The binder in this study covered a largely helical patch on subunit IIA of a PTS sugar transporter from Wenzhouxiangella. Leucines and alanines gave the patch a nonpolar floor, with an arginine beside it and acidic side chains around the rim. The structures and the effects on binding described here were all predicted by computer, and none was measured.

Target sequence: MHRRPAPVGLHRRSHRTGIARRRHARTGQSPGAGTVTGIILVTHDGLGEAIRLEAENILDRPVNVTTVAVKYRSGVEETLEALRLALAAGADKQGAVVLTDLPGATPHNLASQTADECGMPVVSGLNLPMLLKVINHAGTAPTELAELAARGGSQGIVRA

Starting sequence of the 63-residue minibinder: SSHLSKEEKKQLRVEAYQQEDQEKLDELEEKGRSGEISEAEAEQRMKRVRRVVAVAIRAVRAE

Predicted structure:
Amino acid sequence: MHRRPAPVGLHRRSHRTGIARRRHARTGQSPGAGTVTGIILVTHDGLGEAIRLEAENILDRPVNVTTVAVKYRSGVEETLEALRLALAAGADKQGAVVLTDLPGATPHNLASQTADECGMPVVSGLNLPMLLKVINHAGTAPTELAELAARGGSQGIVRA
Amino acid sequence: SSHLSKEEKKQLRVEAYQQEDQEKLDELEEKGRSGEISEAEAEQRMKRVRRVVAVAIRAVRAE
């Protein structure tokens, strides 16, 4: 007897073809039902946005990644508000992981002070391999996803 | 004075955070009652939401 699918009652509104091939992303077994971890980039200026846009180009689809730009001329108040909103969105999911660009710099310090206290891990050294790893594993719980992020970022540094 | 002090601006930010937080908590409670998400999942999300707001308020007050 094969397990499957489906509190079909359903998932969507209009109807036509059945895609209930189990719907790894659609039925109550899918990551979309509160099992998705939020992804937040906290970086100097537009660095996070640039990396997010390039990940979208590589994957050829939008990605659900929030960016918080830390600008030299912005007050800490503006940055904390953006970070609060991003962390609150993660709280409404499975939590979040925060990826920062440079350890010890202002973006990392602000993220560490707020996200760690919320129980949401912070990983520094953001690069494109790290982000792609995290996007592809967003169904993973925050602590494990942070480990994957660190590993993905390191594995993307290859000396030939 | 005739303009908001730094402390008065901070208090307005705290009150706005608390109001937005309460709106989200009410939404989550209703999702749990309606069965849109399980009551256990609603409670976990509410716990995370409350923690985020508490941390944010502390950060504003420390500015």
């Amino acid at each position: 007897m094969h397990r499957r699918p489906a509190p079909v009652g359903l998932h969507r509104r209009s109807h036509r073809t059945g895609i209930a091939r189990r719907r790894h992303a659609r039925t109550g077994q899918s990551p979309g039902a509160g099992t998705v971890t939020g992804i937040i980039l906290v970086t100097h200026d537009g660095l996070g946005e640039a990396i997010r846009l390039e990940a979208e180009n590589i994957l050829d689809r939008p990605v659900n990644v929030t960016t918080v730009a830390v600008k030299y001329r912005s007050g800490v108040e503006e940055t904390l508000e953006a970070l609060r909103l991003a962390l609150a969105a993660g709280a409404d999911k499975q939590g979040a992981v925060v990826l920062t660009d440079l350890p010890g710099a202002t973006p990392h310090n602000l993220a560490s002070q707020t996200a760690d206290e919320c129980g949401m891990p912070v990983v520094s050294g953001l690069n494109l391999p790290m982000l792609l790893k995290v996007i592809n594993h967003a169904g993973t719980a925050p602590t494990e996803l942070a480990e994957l992020a660190a590993r993905g970022g390191s594995q993307g540094i290859v000396r030939a | 004075s005739s303009h908001l002090s730094k402390e008065e601006k901070k208090q307005l930010r705290v009150e706005a955070y608390q109001q937005e937080d309460q709106e989200k908590l009410d939404e989550l409670e209703e999702k749990g009652r309606s069965g849109e998400i399980s009551e256990a999942e609603a409670e976990q999300r509410m716990k995370r939401v409350r923690r985020v707001v508490a941390v944010a308020i502390r950060a504003v007050r420390a500015e």

The binder met the target with two helices. The first was mostly polar, with Arg13, Glu20 and Lys24 forming salt bridges to the target's Glu77, Arg84 and Asp92, respectively. The second laid Val49, Val52, Val55 and Ala56 against the surface, while its arginines reached the target's Asp92, Glu117 and exposed backbone. Each mutant was built on, and compared with, the best design so far, called the reference. All substitutions were in the binder.

The first mutant combined Glu20Trp with Val52Tyr, and its computed binding went down steeply. Glu20, on the first helix, had paired with the target's Arg84, and Val52, on the second, had nestled against the target's Leu87, Ala88 and Cys118. The mutant could not be placed reliably on the target. Tryptophan removed a charge partner and tyrosine may have overfilled a valine-sized space, but the two effects could not be separated.

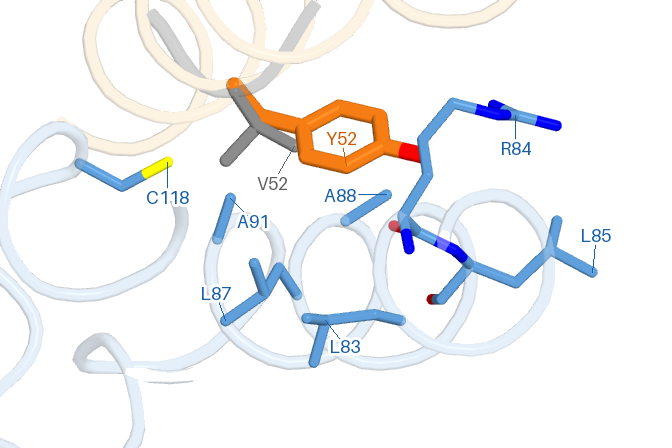
Val52Tyr near the target's Leu87, Ala88 and Cys118, with the old side chain in gray, the new one in orange and target residues in blue. Here and below, any dashes link polar atoms that lie close in one sampled model; the text counts only contacts that most of the models share.

Arg51His together with Val52Gln ranked far worse than the reference and gave no dependable binding position. Arg51 had hydrogen-bonded to the backbone of the target's Glu117 and leaned on Cys118. Histidine may have been too short for that job, while glutamine brought a polar amide to the mostly nonpolar spot that valine had occupied.

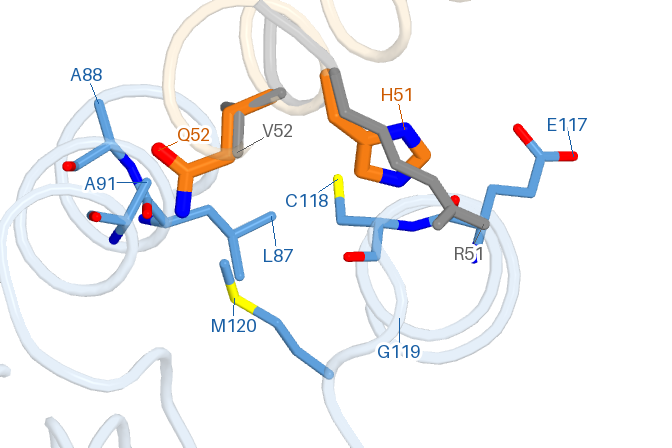
Arg51His and Val52Gln near the target's Leu87, Ala88, Glu117 and Cys118.

Val53Asp, made alone on the second helix, was strongly disfavored by the calculation. Val53 had no steady contact with the target, and the mutant's placement was uncertain, so the contacts offered no explanation. Aspartate is a poor helix former and costly to bury, either of which might have mattered in this sequence.

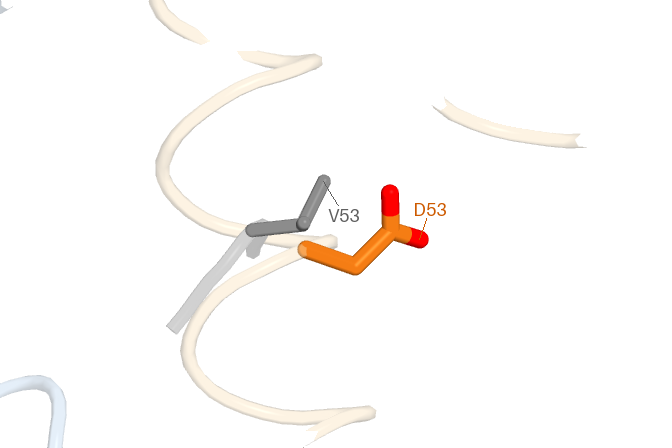
Val53Asp, with no target residue close enough to be drawn.

With Asp21Glu, the modelled interface improved, and this mutant became the reference. Neither side chain at this first-helix position touched the target consistently, but the binder shifted. Arg13 gained a salt bridge to the target's Glu81, and Lys24 hydrogen-bonded to the backbone of the target's Ala88. In exchange, the bridges from Glu20 and Lys24 were lost, Tyr17 left the target's Arg84, and Glu27 came near the like-charged Asp92 of the target. The benefit was presumably indirect, perhaps because glutamate suits a helix better than aspartate does.

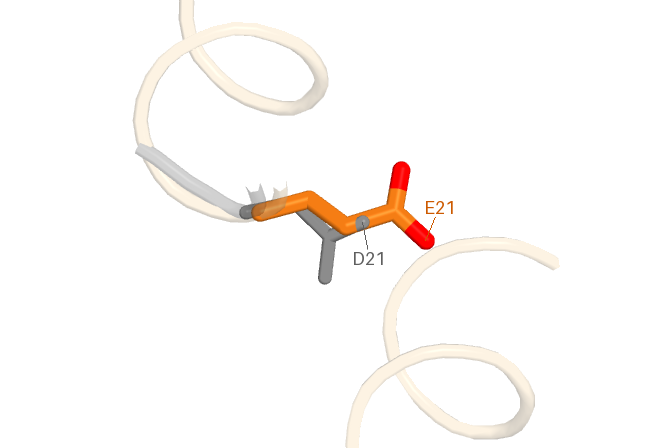
Asp21Glu, with no target residue near enough to appear.

Ala54Pro and Ala56Ile, both on the second helix, were together expected to hurt binding. Ala56 had only grazed the target's Arg84, whereas isoleucine rested against Arg84, Leu87 and Ala88. The binder moved again, and Lys24 traded its backbone partner on the target from Ala88 to Ala89. Position 54 made no steady contact in either form, but proline disrupts a helix's hydrogen bonding, which may have outweighed the added packing.

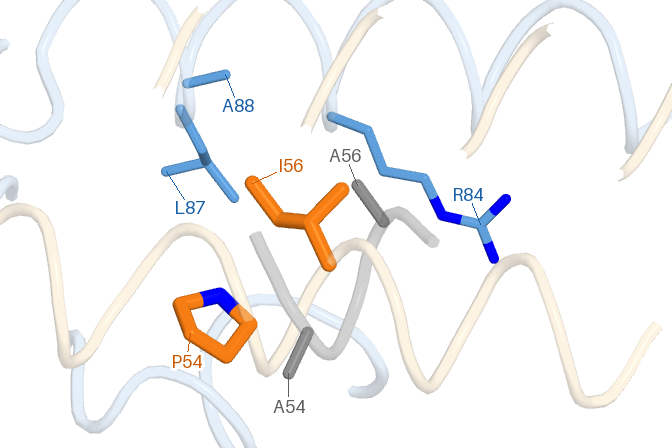
Ala54Pro and Ala56Ile, shown with the target's Arg84, Leu87 and Ala88.

Tyr17Phe sent computed binding sharply down, leaving no trustworthy model of the complex. In the reference, this first-helix tyrosine only brushed the target's Glu81 and Leu85, so its contacts did little to explain a loss of that size. The substitution removed just a hydroxyl, suggesting that the ring's polar tip mattered. Tyr17 had hydrogen-bonded to Glu81 in the starting design.

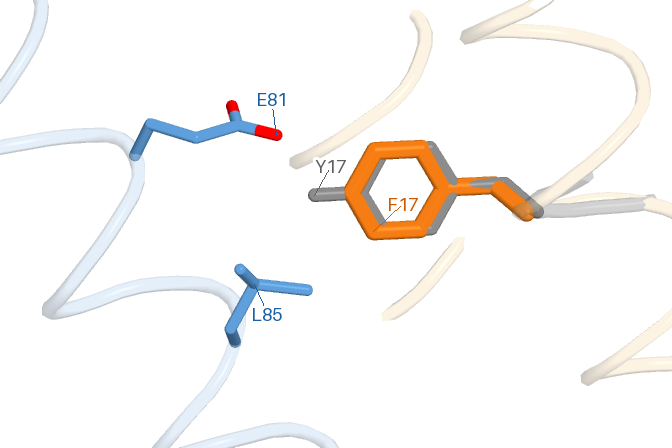
Tyr17Phe beside the target's Glu81 and Leu85.

The next mutant paired Val53Asp with Ala56Ile and ranked better. It became the reference, with Glu21 retained. Where valine had made no steady contact, Asp53 formed a salt bridge with the target's Arg84, and Ile56 replaced alanine's glancing touch with packing against Arg84 and Thr114. As the binder resettled, Arg13 returned from the target's Glu81 to Glu77, the backbone of Tyr17 hydrogen-bonded to Arg84, and Glu27 moved away from the target's Asp92.

Both substitutions had appeared in mutants that ranked worse, so context evidently mattered. This time aspartate had Glu21 and Ile56 for company, and isoleucine came without the proline. A plausible reading was that Asp53 met the charged tip of Arg84 while Ile56 covered its nonpolar stem, though neither could be credited alone.

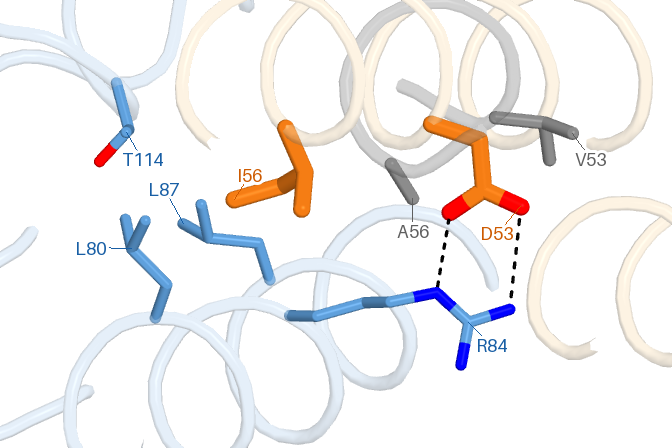
Val53Asp and Ala56Ile with the target's Leu80, Arg84, Leu87 and Thr114.

The calculation disfavored Val60Ile, near the end of the second helix. Valine had made only slight contact with the target's Leu80, and isoleucine did no more. The binder shifted without gaining anything from the extra carbon, and the contacts gave no clear reason for the decline.

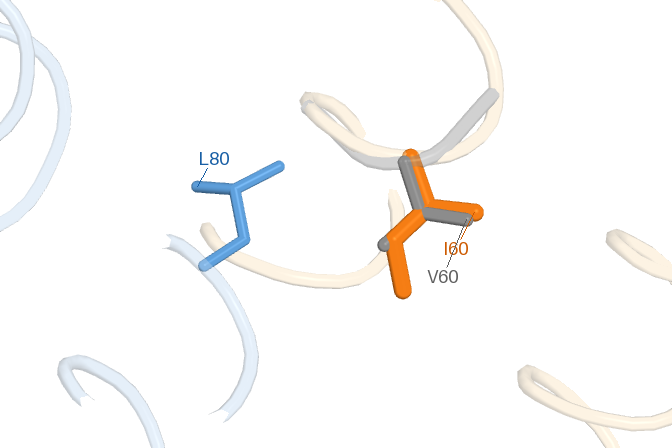
Val60Ile next to the target's Leu80.

Under Ile56Leu, the modelled interface deteriorated badly. Leucine still touched the target's Arg84 and Thr114 and even reached Leu80, so lost contacts were not the explanation. The two side chains are equal in size, but isoleucine branches closer to the backbone. That shape probably fitted this surface better, a reminder that touching more residues need not mean a better fit.

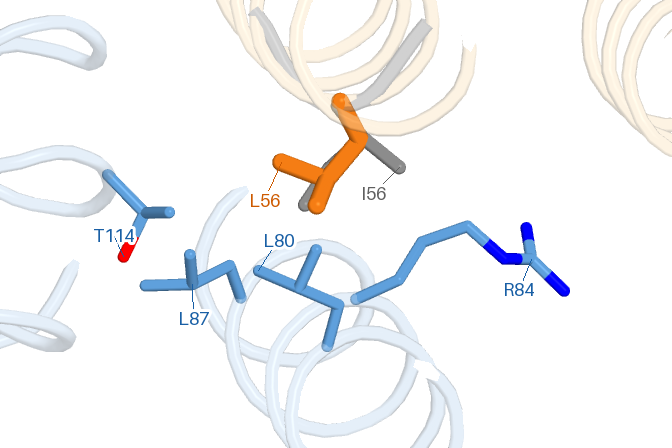
Ile56Leu among the target's Leu80, Arg84, Leu87 and Thr114.

Ala54Gly ranked worse than the reference. Neither residue had a steady contact with the target, so the cause probably lay within the binder. Glycine makes a helix more flexible, and this position sat amid residues that met the target. As with the earlier proline, the result was consistent with a need to keep the second helix firm.

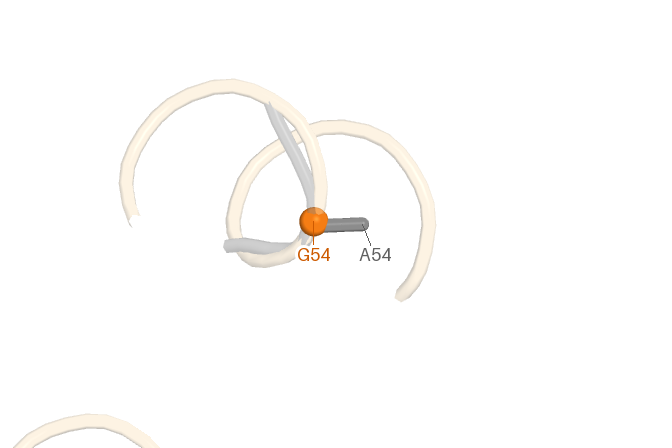
Ala54Gly, with no target residue within drawing range.

Ile37Asp plus Arg45His was expected to hurt binding severely, and the binder's position became uncertain. Ile37 lay in the loop between the helices with no steady target contact. Arg45, on the second helix, had lain against the target's Asp92, forming a salt bridge with it and a hydrogen bond to its backbone. Shorter, mostly neutral histidine was unlikely to reproduce that, although a charge at position 37 could also have disturbed the binder's fold.

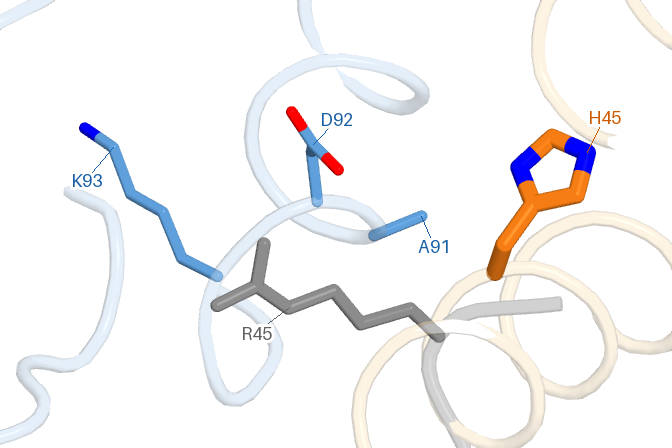
Arg45His near the target's Ala91, Asp92 and Lys93.

Computed binding went down with Glu20Asp. The salt bridge to the target's Arg84 survived, so the contacts alone did not account for the change. Aspartate is one carbon shorter and may have made the bridge with poorer geometry, or it may have weakened the first helix.

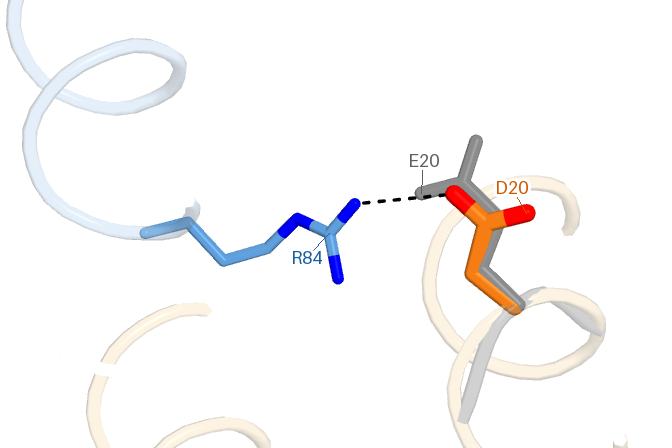
Glu20Asp and the target's Arg84.

The combination of Arg48Glu and Arg51Met was heavily disfavored by the calculation, which found no convincing arrangement for the complex. Arg48 had hydrogen-bonded to the backbone of the target's Ala91 and Lys93 and lain along Ala91 and Gln94, while Arg51 had bonded to the backbone of Glu117. Neither new side chain can donate hydrogen bonds to backbone carbonyls, and glutamate also brought negative charge toward an acidic rim. Either substitution could have been responsible.

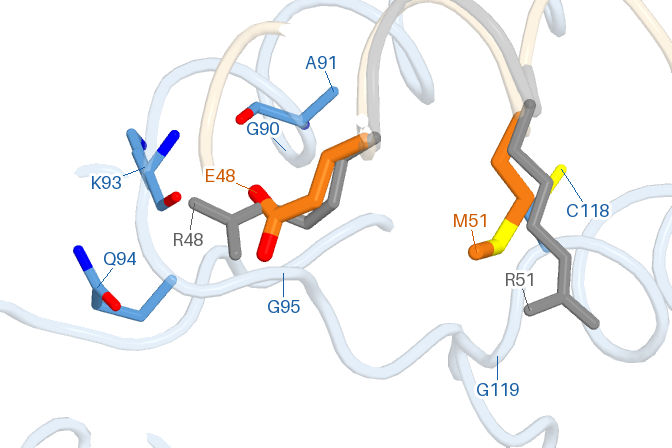
Arg48Glu and Arg51Met near the target's Ala91, Lys93, Gln94 and Cys118.

Val52Glu with Val55Ser ranked far worse, with no credible placement on the target. Val52 had sat against the target's Leu87 and Cys118, and Val55 against Thr114, Glu117 and Cys118. Replacing them with a charge and a small polar group probably spoiled the nonpolar center of the interface. Tyrosine, glutamine and glutamate at position 52 had each now accompanied a large drop, though always alongside a second substitution.

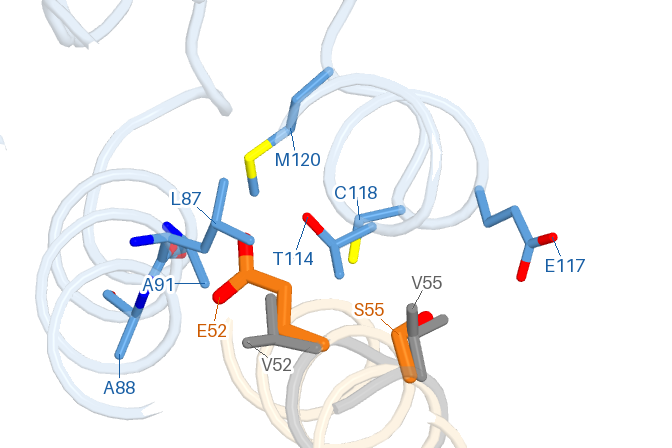
Val52Glu and Val55Ser near the target's Leu87, Thr114, Glu117 and Cys118.

Tyr17Leu caused a large fall in computed binding and left the binder's placement in doubt. In this reference, tyrosine lay against the target's Arg84 and hydrogen-bonded to it through its own backbone. Leucine could in principle keep a backbone bond, so the side chain was the likelier issue. Given the phenylalanine result, the position appeared to want tyrosine's combination of ring and hydroxyl.

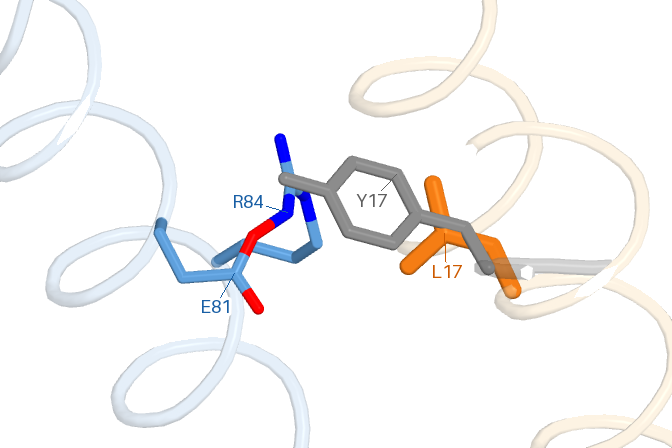
Tyr17Leu beside the target's Glu81 and Arg84.

With Arg48Asn, the modelled interface deteriorated. Asparagine kept the packing and backbone hydrogen bond at the target's Ala91 but no longer reached Lys93 or Gln94. The binder shifted, bringing Ile56 against the target's Leu83 and Glu63 against its Val76, while Lys24 and Arg45 lost their salt bridges to Asp92. Arginine's length and charge seemed to help hold this end of the interface in place.

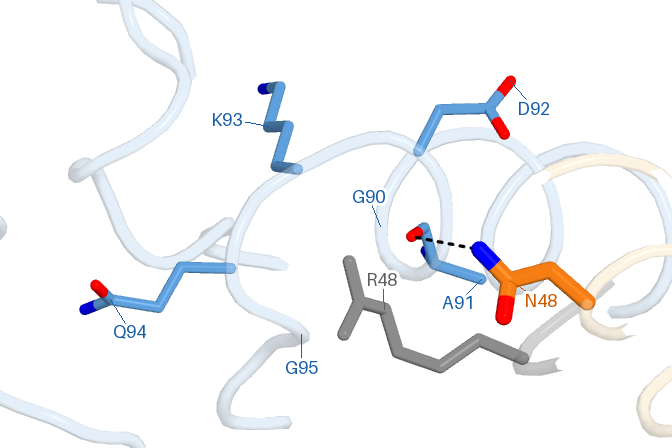
Arg48Asn with the target's Ala91, Asp92, Lys93 and Gln94.

The best design overall carried Asp21Glu, Val53Asp and Ala56Ile. It ranked far better than the starting design, and its interface was predicted with confidence.

Final sequence: SSHLSKEEKKQLRVEAYQQEEQEKLDELEEKGRSGEISEAEAEQRMKRVRRVDAVIIRAVRAE

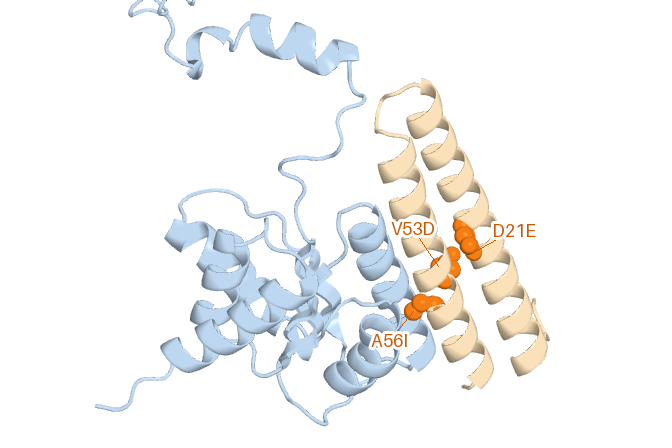
The whole final complex, with the target in pale blue, the binder in pale orange and the side chains that differ from the start as orange spheres.

For this target, the predictions favored a compact nonpolar center surrounded by well-matched charges. The center used the binder's Val52, Val55 and Ile56 against the target's Leu87, Thr114, Cys118 and Arg84. That arginine was a hub, also receiving the binder's Tyr17 and the acids Glu20 and Asp53, the latter favored only in the presence of Glu21 and Ile56. The rim suited long, positive side chains: Arg13 for the target's Glu77, Lys24 and Arg45 for Asp92, Arg58 for Glu117, and Arg48 and Arg51 for exposed backbone.

The calculations argued against leucine at position 56, phenylalanine or leucine at 17, isoleucine at 60, glycine at 54, and shorter side chains at 20 or 48. On the less certain evidence of paired substitutions, they also discouraged bulky or polar residues at 52, serine at 55, proline at 54, and giving up the arginines at 45 and 51.